Target: thiol-disulfide isomerase/thioredoxin from Bacillales, possibly one domain of the full protein: MQEITSTELNQSLQEKESVALFVYTPMCGTCKLAARMLDIMHETLPTVPLYQININTAPALAEQWQVTSVPALLIFHRNELLERHYAIQSVGFLYDVLKPLA
Starting binder, a nanobody numbered straight along the chain rather than by an antibody scheme: QVQLVESGGGVVQPGRSLRLSCAASGSDFIILRMGWYRQAPGKQRELVASITRQGDLTNYADSVKGRFTISRDNSKNTMYLQMNSLKPEDTAVYYCYAIARIYSGGRFTSLEDYWGQGTQVTVSS

Co-folded model of the target and the binder:
Amino acid sequence: MQEITSTELNQSLQEKESVALFVYTPMCGTCKLAARMLDIMHETLPTVPLYQININTAPALAEQWQVTSVPALLIFHRNELLERHYAIQSVGFLYDVLKPLA
Amino acid sequence: QVQLVESGGGVVQPGRSLRLSCAASGSDFIILRMGWYRQAPGKQRELVASITRQGDLTNYADSVKGRFTISRDNSKNTMYLQMNSLKPEDTAVYYCYAIARIYSGGRFTSLEDYWGQGTQVTVSS
């Protein structure tokens, strides 16, 4: 997955109809597990705009999008947040969430 | 399929209130985000308000902030728009909008847009 900044996120939200954003911290074991599953999804669904951001590099993001824990998967559509997912428990779940964005 | 049915429109004097409702029905769907759009004669359809499934993130057009309140009741699959302090410039057809996740065949979901037929709101003295 491509690592992005808040500026790059805002640009992608304006340019793309849908964006999936993985929000994490480096010292988070459940984040590492979620990242591995999302890397599989990125290979399976390469047309889906799927990015990651270290929340420590984007301190305003949590308040802006009401992110209350990590790992989090945010789904944006037409520059609006549709979903926030904190329970990233399987590849099957991620496929169901991400496939409609392709 | 999802059907959206609006109600609550009408003719009112400036300064008065109206409450719009939009009920969603159908099968095999989850409504992710709902909203109200409006279109005045000769103008483009514009966003008025939108709300997430959990109800915790709302978005309002600047022209309605502080006067209009969007809410939803997921147990009834219904969204509401409380319109207070109505002005003549609020006169328009108000459309319910929803984006939903649709299950079809068990393997794939789709993300589909739905629109209501519209309800007329007229604010005149």

Every structure and every change in binding described here comes from computation; none has been tested in the lab.

### Candidate 1: R107I

This swap replaces a positively charged arginine in the binder's CDR3 with a greasy isoleucine. Predicted binding is much weaker, so the starting design stays the baseline. R107 only grazes the target's D96 beforehand, and the model finds no trustworthy placement for the variant. A likely reason is charge: arginine suits a neighborhood containing an aspartate, while isoleucine offers it nothing.

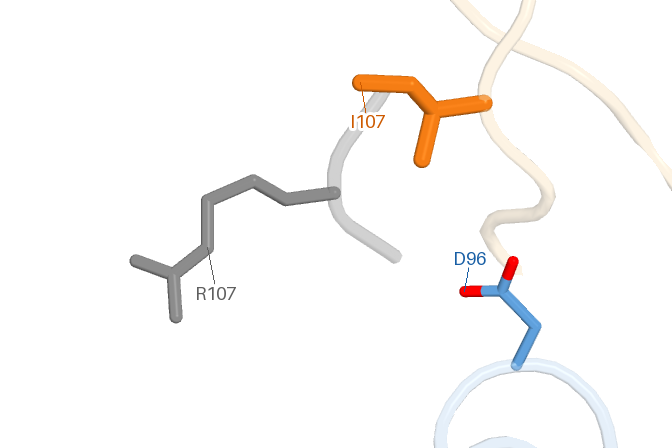
R107I laid onto the earlier design's pose, beside target residue D96; old side chain gray, new one orange, target blue. Each close-up shows one of several predicted models, with close polar atoms joined by dashes; the description keeps to bonds found in a majority of the models.

### Candidate 2: T52V/L57I

Two CDR2 swaps arrive together: threonine to valine at 52, and leucine to isoleucine at 57. Predicted binding is stronger, and both are carried into the new baseline. V52 brushes the target's L81 just as T52 did. At 57, leucine rests against Q66 and L81, whereas isoleucine rests against W65 and Q66. The greasy contact with W65 may help, but the two swaps are not separated, so neither can claim the gain.

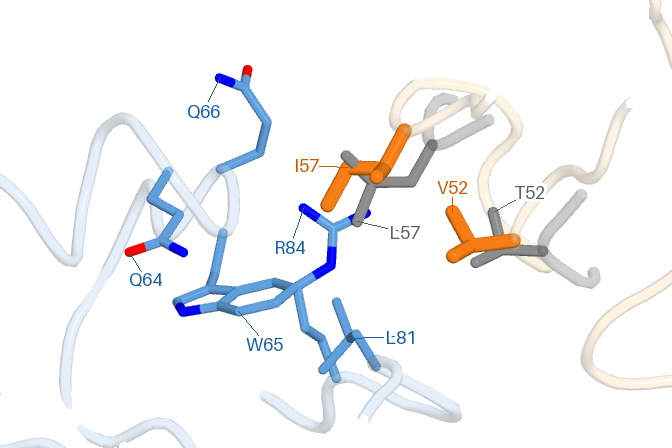
T52V/L57I near target residues Q64, W65, Q66, L81 and R84.

### Candidate 3: R33Y

In CDR1, a charged arginine becomes an aromatic tyrosine. Predicted affinity is lower, and the baseline keeps R33. The arginine lies against the target's E80 and forms a salt bridge with it. Tyrosine still touches E80 and adds L82, but it cannot replace the salt bridge, which probably costs more than the new contact returns. Elsewhere, I57 trades W65 and Q66 for L81 and R84.

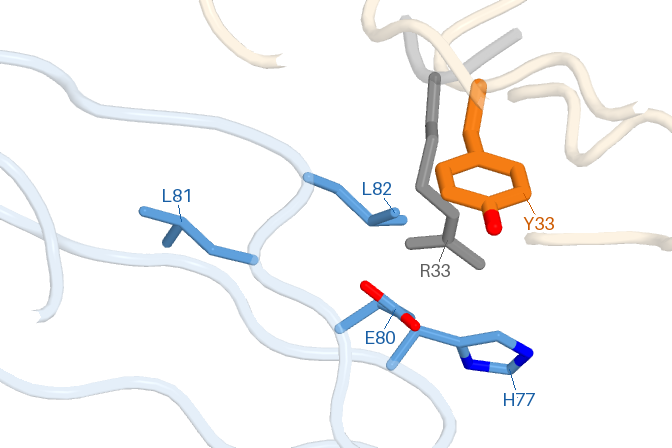
R33Y near target residues H77, E80, L81 and L82.

### Candidate 4: L111I

Leucine 111, in CDR3, gives way to isoleucine, an equally greasy side chain of the same size but a different shape. Predicted binding is much weaker, and L111 stays. In the baseline it nestles against the target's L82; the variant has no reliable modelled placement to compare. Since greasiness and size are unchanged, the spot may be sensitive to side-chain shape.

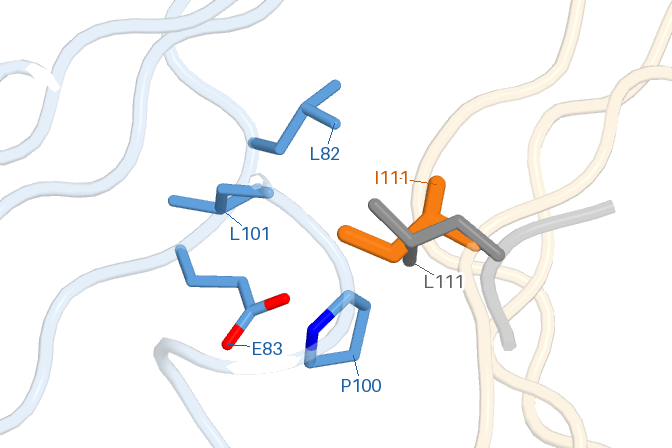
L111I near target residues L82, E83, P100 and L101.

### Candidate 5: L32D

Here a greasy CDR1 leucine becomes a negatively charged aspartate. Predicted affinity is far lower, and the swap is dropped. L32 sits against the target's L82 and E83, and the model cannot place the variant with confidence. Aspartate probably suits neither neighbor: it is too polar for L82 and carries the same charge as E83.

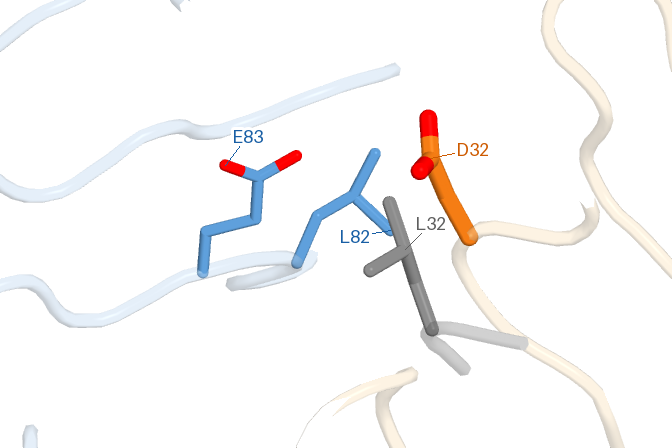
L32D near target residues L82 and E83.

### Candidate 6: R33Y/L111I

This candidate combines a CDR1 swap, arginine to tyrosine, with a CDR3 swap, leucine to isoleucine. Predicted binding is much weaker, and neither is kept. The baseline's R33 pairs with the target's E80, and its L111 covers L82. With both changed, no dependable pose emerges. Losing the charge pair may contribute, but this candidate alone cannot divide the blame.

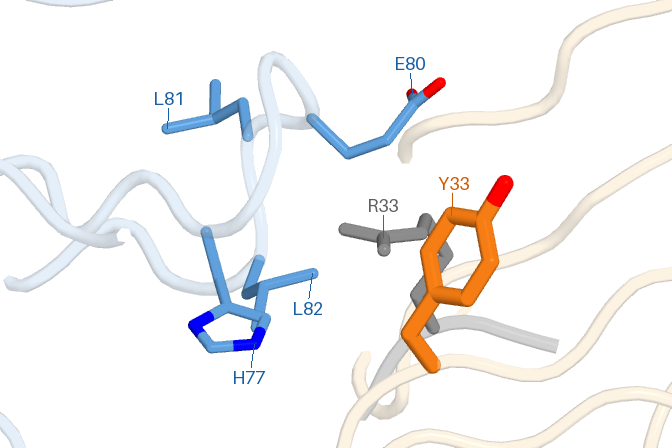
The R33Y part of R33Y/L111I, near target residues H77, E80, L81 and L82.

### Candidate 7: L32A

Leucine 32 in CDR1 is trimmed to alanine, which is smaller but still nonpolar. Predicted affinity is essentially unchanged, so the baseline keeps leucine. L32 touches the target's L82 and E83; A32 retains only L82. Keeping a nonpolar side chain against L82 may be enough to hold binding level here.

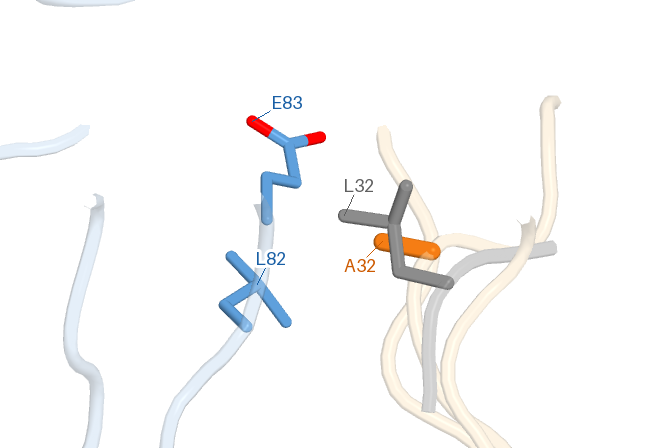
L32A near target residues L82 and E83.

### Candidate 8: R107N

Position 107 in CDR3 changes again, this time from arginine to asparagine, which is polar but uncharged. Predicted binding is much weaker, and R107 remains. In the current baseline, this arginine forms a salt bridge with the target's D96. Asparagine cannot do so, and the variant has no confident placement. As with isoleucine, the missing positive charge is the likeliest explanation.

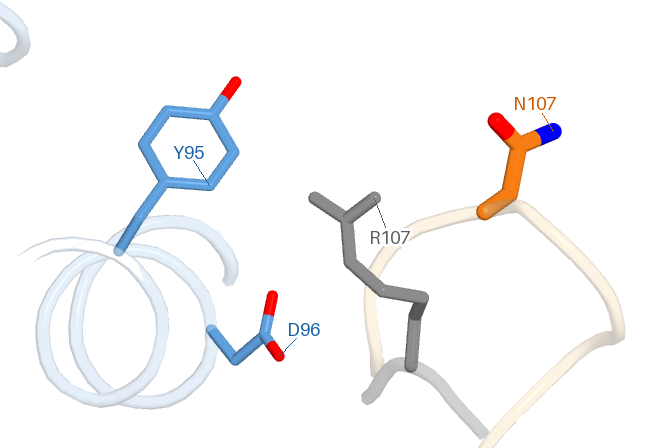
R107N laid onto the earlier design's pose, near target residues Y95 and D96.

### Candidate 9: R33H

Arginine 33 in CDR1 becomes histidine, an aromatic side chain that is mostly uncharged at neutral pH. Predicted affinity is lower, and the baseline is unchanged. H33 lies against the target's E80 and L82, much as tyrosine did, but the salt bridge with E80 is gone. That shared loss plausibly accounts for both results.

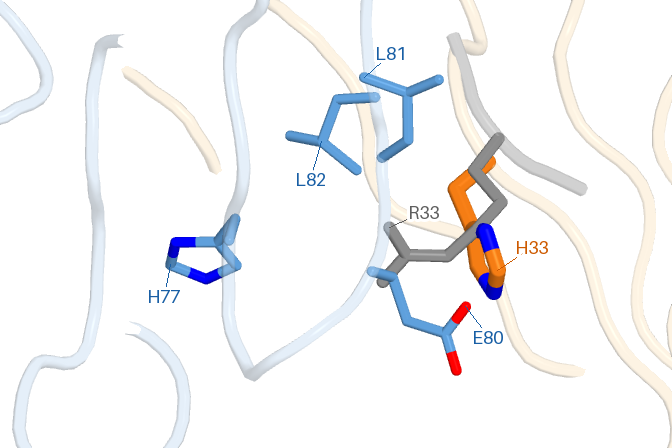
R33H near target residues H77, E80, L81 and L82.

### Candidate 10: R101V

In CDR3, a long, charged arginine becomes a short, greasy valine. Predicted binding is much weaker, and R101 stays. The arginine does several jobs at once: a salt bridge with the target's E83, contact with V97, and a side-chain hydrogen bond to V97's backbone. Valine can supply neither the charge nor the hydrogen bond, which probably explains why no reliable pose is found.

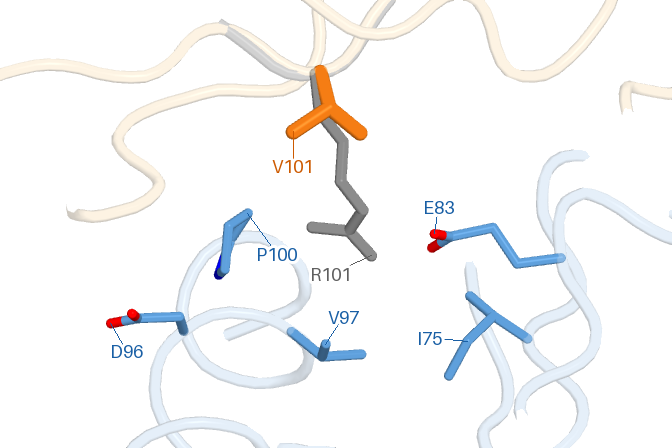
R101V laid onto the earlier design's pose, near target residues I75, E83, D96, V97 and P100.

### Candidate 11: S110V

A small polar serine in CDR3 becomes a greasy valine. Predicted binding is stronger, and V110 joins the baseline. Both side chains merely skim the target's P100, so the direct contact says little. The visible changes are nearby: R107 gains a hydrogen bond to the backbone of G92 and contact with Y95, which T109 now touches too. These may carry the benefit, though how the swap prompts them is unclear.

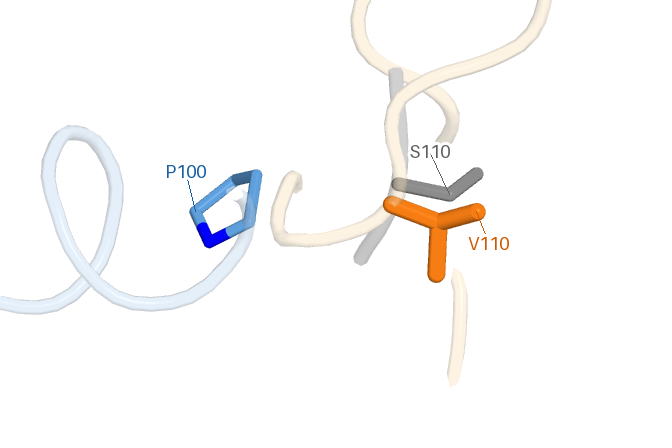
S110V near target residue P100.

### Candidate 12: G55D

Glycine 55 in CDR2, which has no side chain, becomes a negatively charged aspartate. Predicted affinity is far lower, and glycine stays. G55 has no steady contact with the target, and the variant has no dependable pose, so the contacts do not explain the drop. The added bulk or charge may disturb the loop.

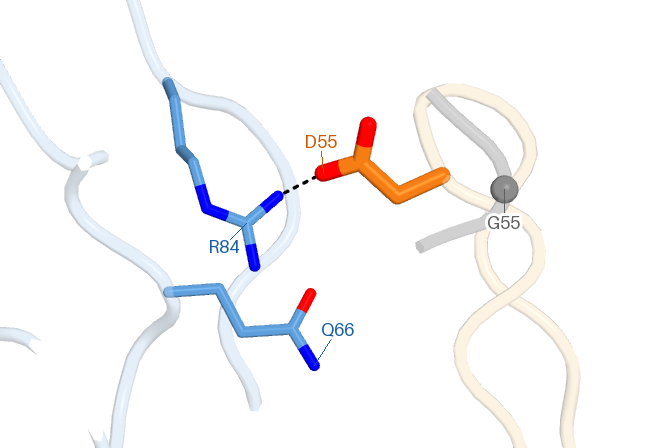
G55D near target residues Q66 and R84.

### Candidate 13: F108N

A large aromatic phenylalanine in CDR3 becomes a smaller, polar asparagine. Predicted binding is stronger, and N108 enters the baseline. F108 was only skimming the target's D96, and N108 only skims K99. Around it, R101 gains P100, Y103 gains D96 and R107 gains G92. In exchange, R33 loses a hydrogen bond to H77's backbone, S50 loses one to E80, and T109 leaves Y95. A polar side chain may simply suit this lightly used spot better than a big greasy one.

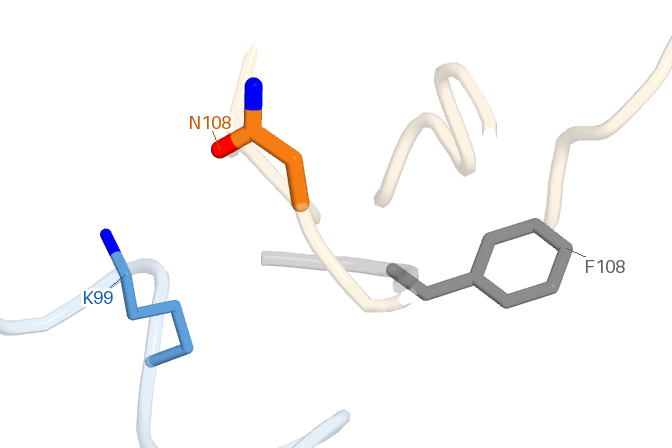
F108N, with the old binder laid onto the new pose, near target residue K99.

### Candidate 14: V110S

Valine 110 in CDR3 returns to serine, now alongside N108. Predicted binding is stronger again, and S110 is carried forward. Either side chain just brushes the target's P100, and no other contact change accounts for the gain. Because valine was favored beside F108 and serine is favored beside N108, the preference appears to depend on the surrounding loop.

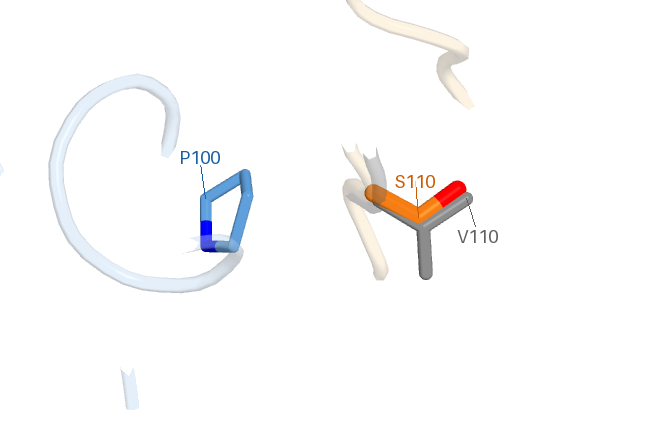
V110S near target residue P100.

### Candidate 15: L111I

The leucine-to-isoleucine swap at CDR3 position 111 is tried on the updated baseline. Predicted affinity is again far lower, and leucine stays. L111 now touches the target's H77, L82 and P100; I111 keeps the last two but loses H77. R101 also loses V97 and P100, and Y103 loses D96. With greasiness and size matched, side-chain shape remains the plausible cause.

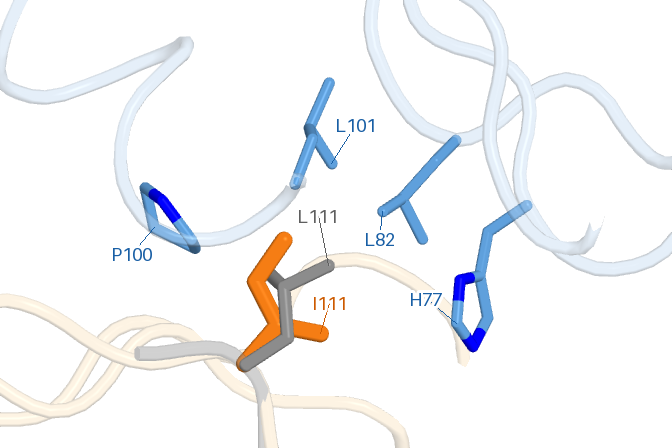
L111I near target residues H77, L82, P100 and L101.

### Candidate 16: L32N/V52L

This pair puts polar asparagine at CDR1 position 32 and a larger leucine at CDR2 position 52. Predicted binding is much weaker, and neither swap is kept. Locally the contacts look healthy: N32 still touches the target's L82 and E83 and adds a hydrogen bond to E83, while L52 gains L81 and L82. However, Q54 loses its hold on R84, and R101 leaves P100. Those losses may matter, but they cannot be assigned to either swap.

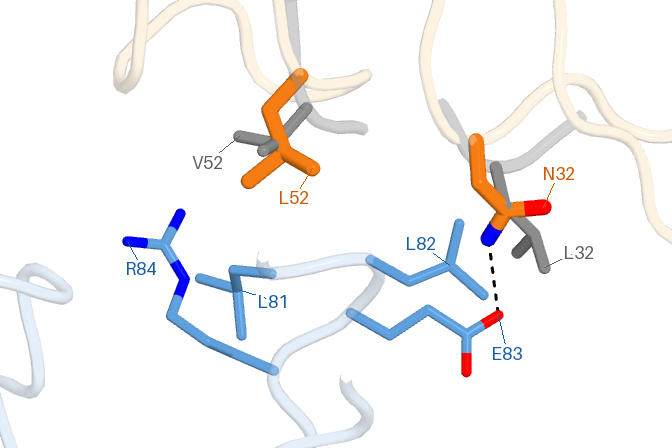
L32N/V52L near target residues L81, L82, E83 and R84.

### Candidate 17: R33Y

Tyrosine replaces the CDR1 arginine once more, this time on the updated baseline. Predicted affinity is lower, and R33 stays. The arginine now has both its salt bridge with the target's E80 and a hydrogen bond to L81's backbone. Tyrosine touches E80 and L82 but has neither of those bonds. Even with Q54 gaining a hydrogen bond to R84, the lost charge pair likely weighs more.

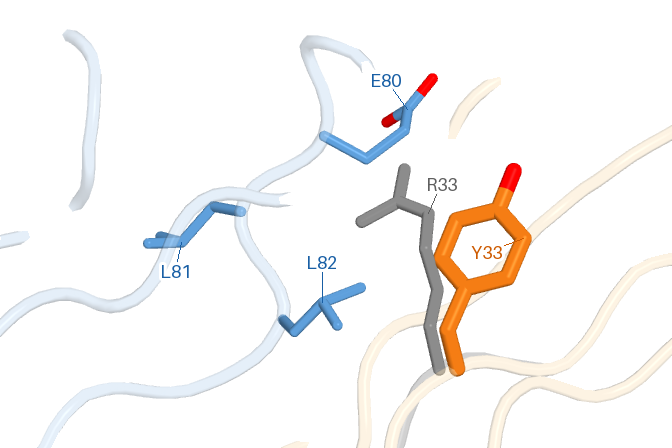
R33Y near target residues E80, L81 and L82.

### Candidate 18: G55D

Aspartate is placed at CDR2 position 55 in the updated baseline. Predicted binding is much weaker, and glycine remains. As before, G55 makes no steady contact with the target and the variant cannot be placed reliably. The contacts leave the cause open, though added bulk or charge in the loop is still a reasonable suspicion.

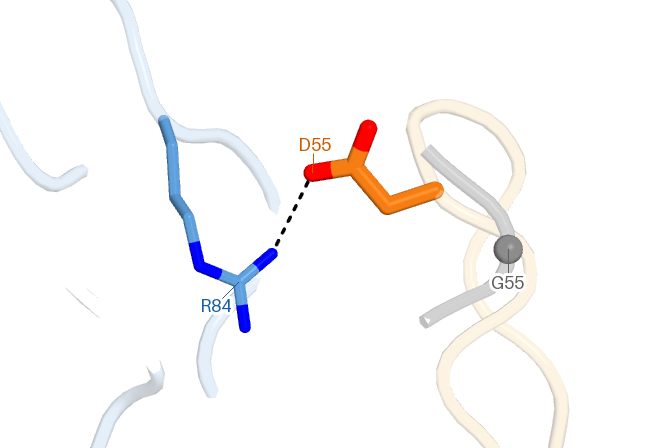
G55D near target residue R84.

### Candidate 19: L32A

Alanine replaces the CDR1 leucine, now in the updated baseline. Predicted affinity is far lower, and L32 stays. A32 still reaches the target's L82 and E83, so its own contacts do not explain the fall. Elsewhere, R101 loses P100, Y103 loses D96 and R107 loses its hydrogen bond to G92's backbone. The smaller side chain may support the updated arrangement less well.

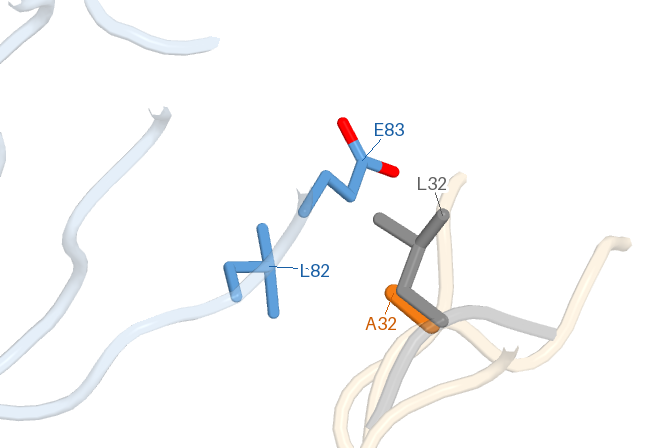
L32A near target residues L82 and E83.

### The overall best

The best design is the baseline left by V110S. It differs from the start by T52V, L57I and F108N, with serine back at 110, and its predicted binding is far stronger than the starting design's.

Best binder sequence: QVQLVESGGGVVQPGRSLRLSCAASGSDFIILRMGWYRQAPGKQRELVASIVRQGDITNYADSVKGRFTISRDNSKNTMYLQMNSLKPEDTAVYYCYAIARIYSGGRNTSLEDYWGQGTQVTVSS

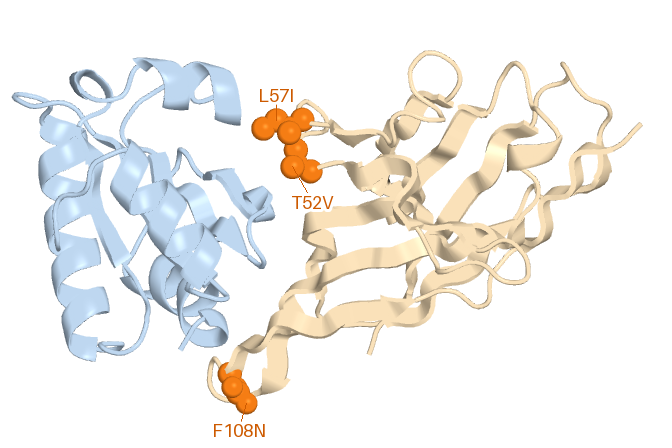
The whole final complex, target pale blue and binder pale orange, with side chains that differ from the start as orange spheres.

### What this target wants from a binder

The predictions favor positive charge opposite the target's acidic residues. R33 faces E80, R101 faces E83 and R107 faces D96, and every uncharged or mostly uncharged replacement tried there lowers predicted affinity. D56 and D113 offer the reverse pairing, to the target's R84 and R78, but neither was varied.

Between the charges, the predictions favor greasy side chains. Leucine at 111 covers H77, L82 and P100, and isoleucine fails there each time. Leucine at 32 is the safest choice: aspartate is strongly disfavored, alanine is tolerated in one setting but not the other, and asparagine was tried only with V52L. Isoleucine at 57, beside W65 and Q66, arrived with V52, so their separate values remain unknown.

At the lightly touching positions, asparagine is favored at 108, while the choice at 110 depends on its surroundings. Glycine at 55 is best left alone, since aspartate fails there twice. Above all, the predictions advise against giving up an arginine's charge pair for a little extra greasy contact.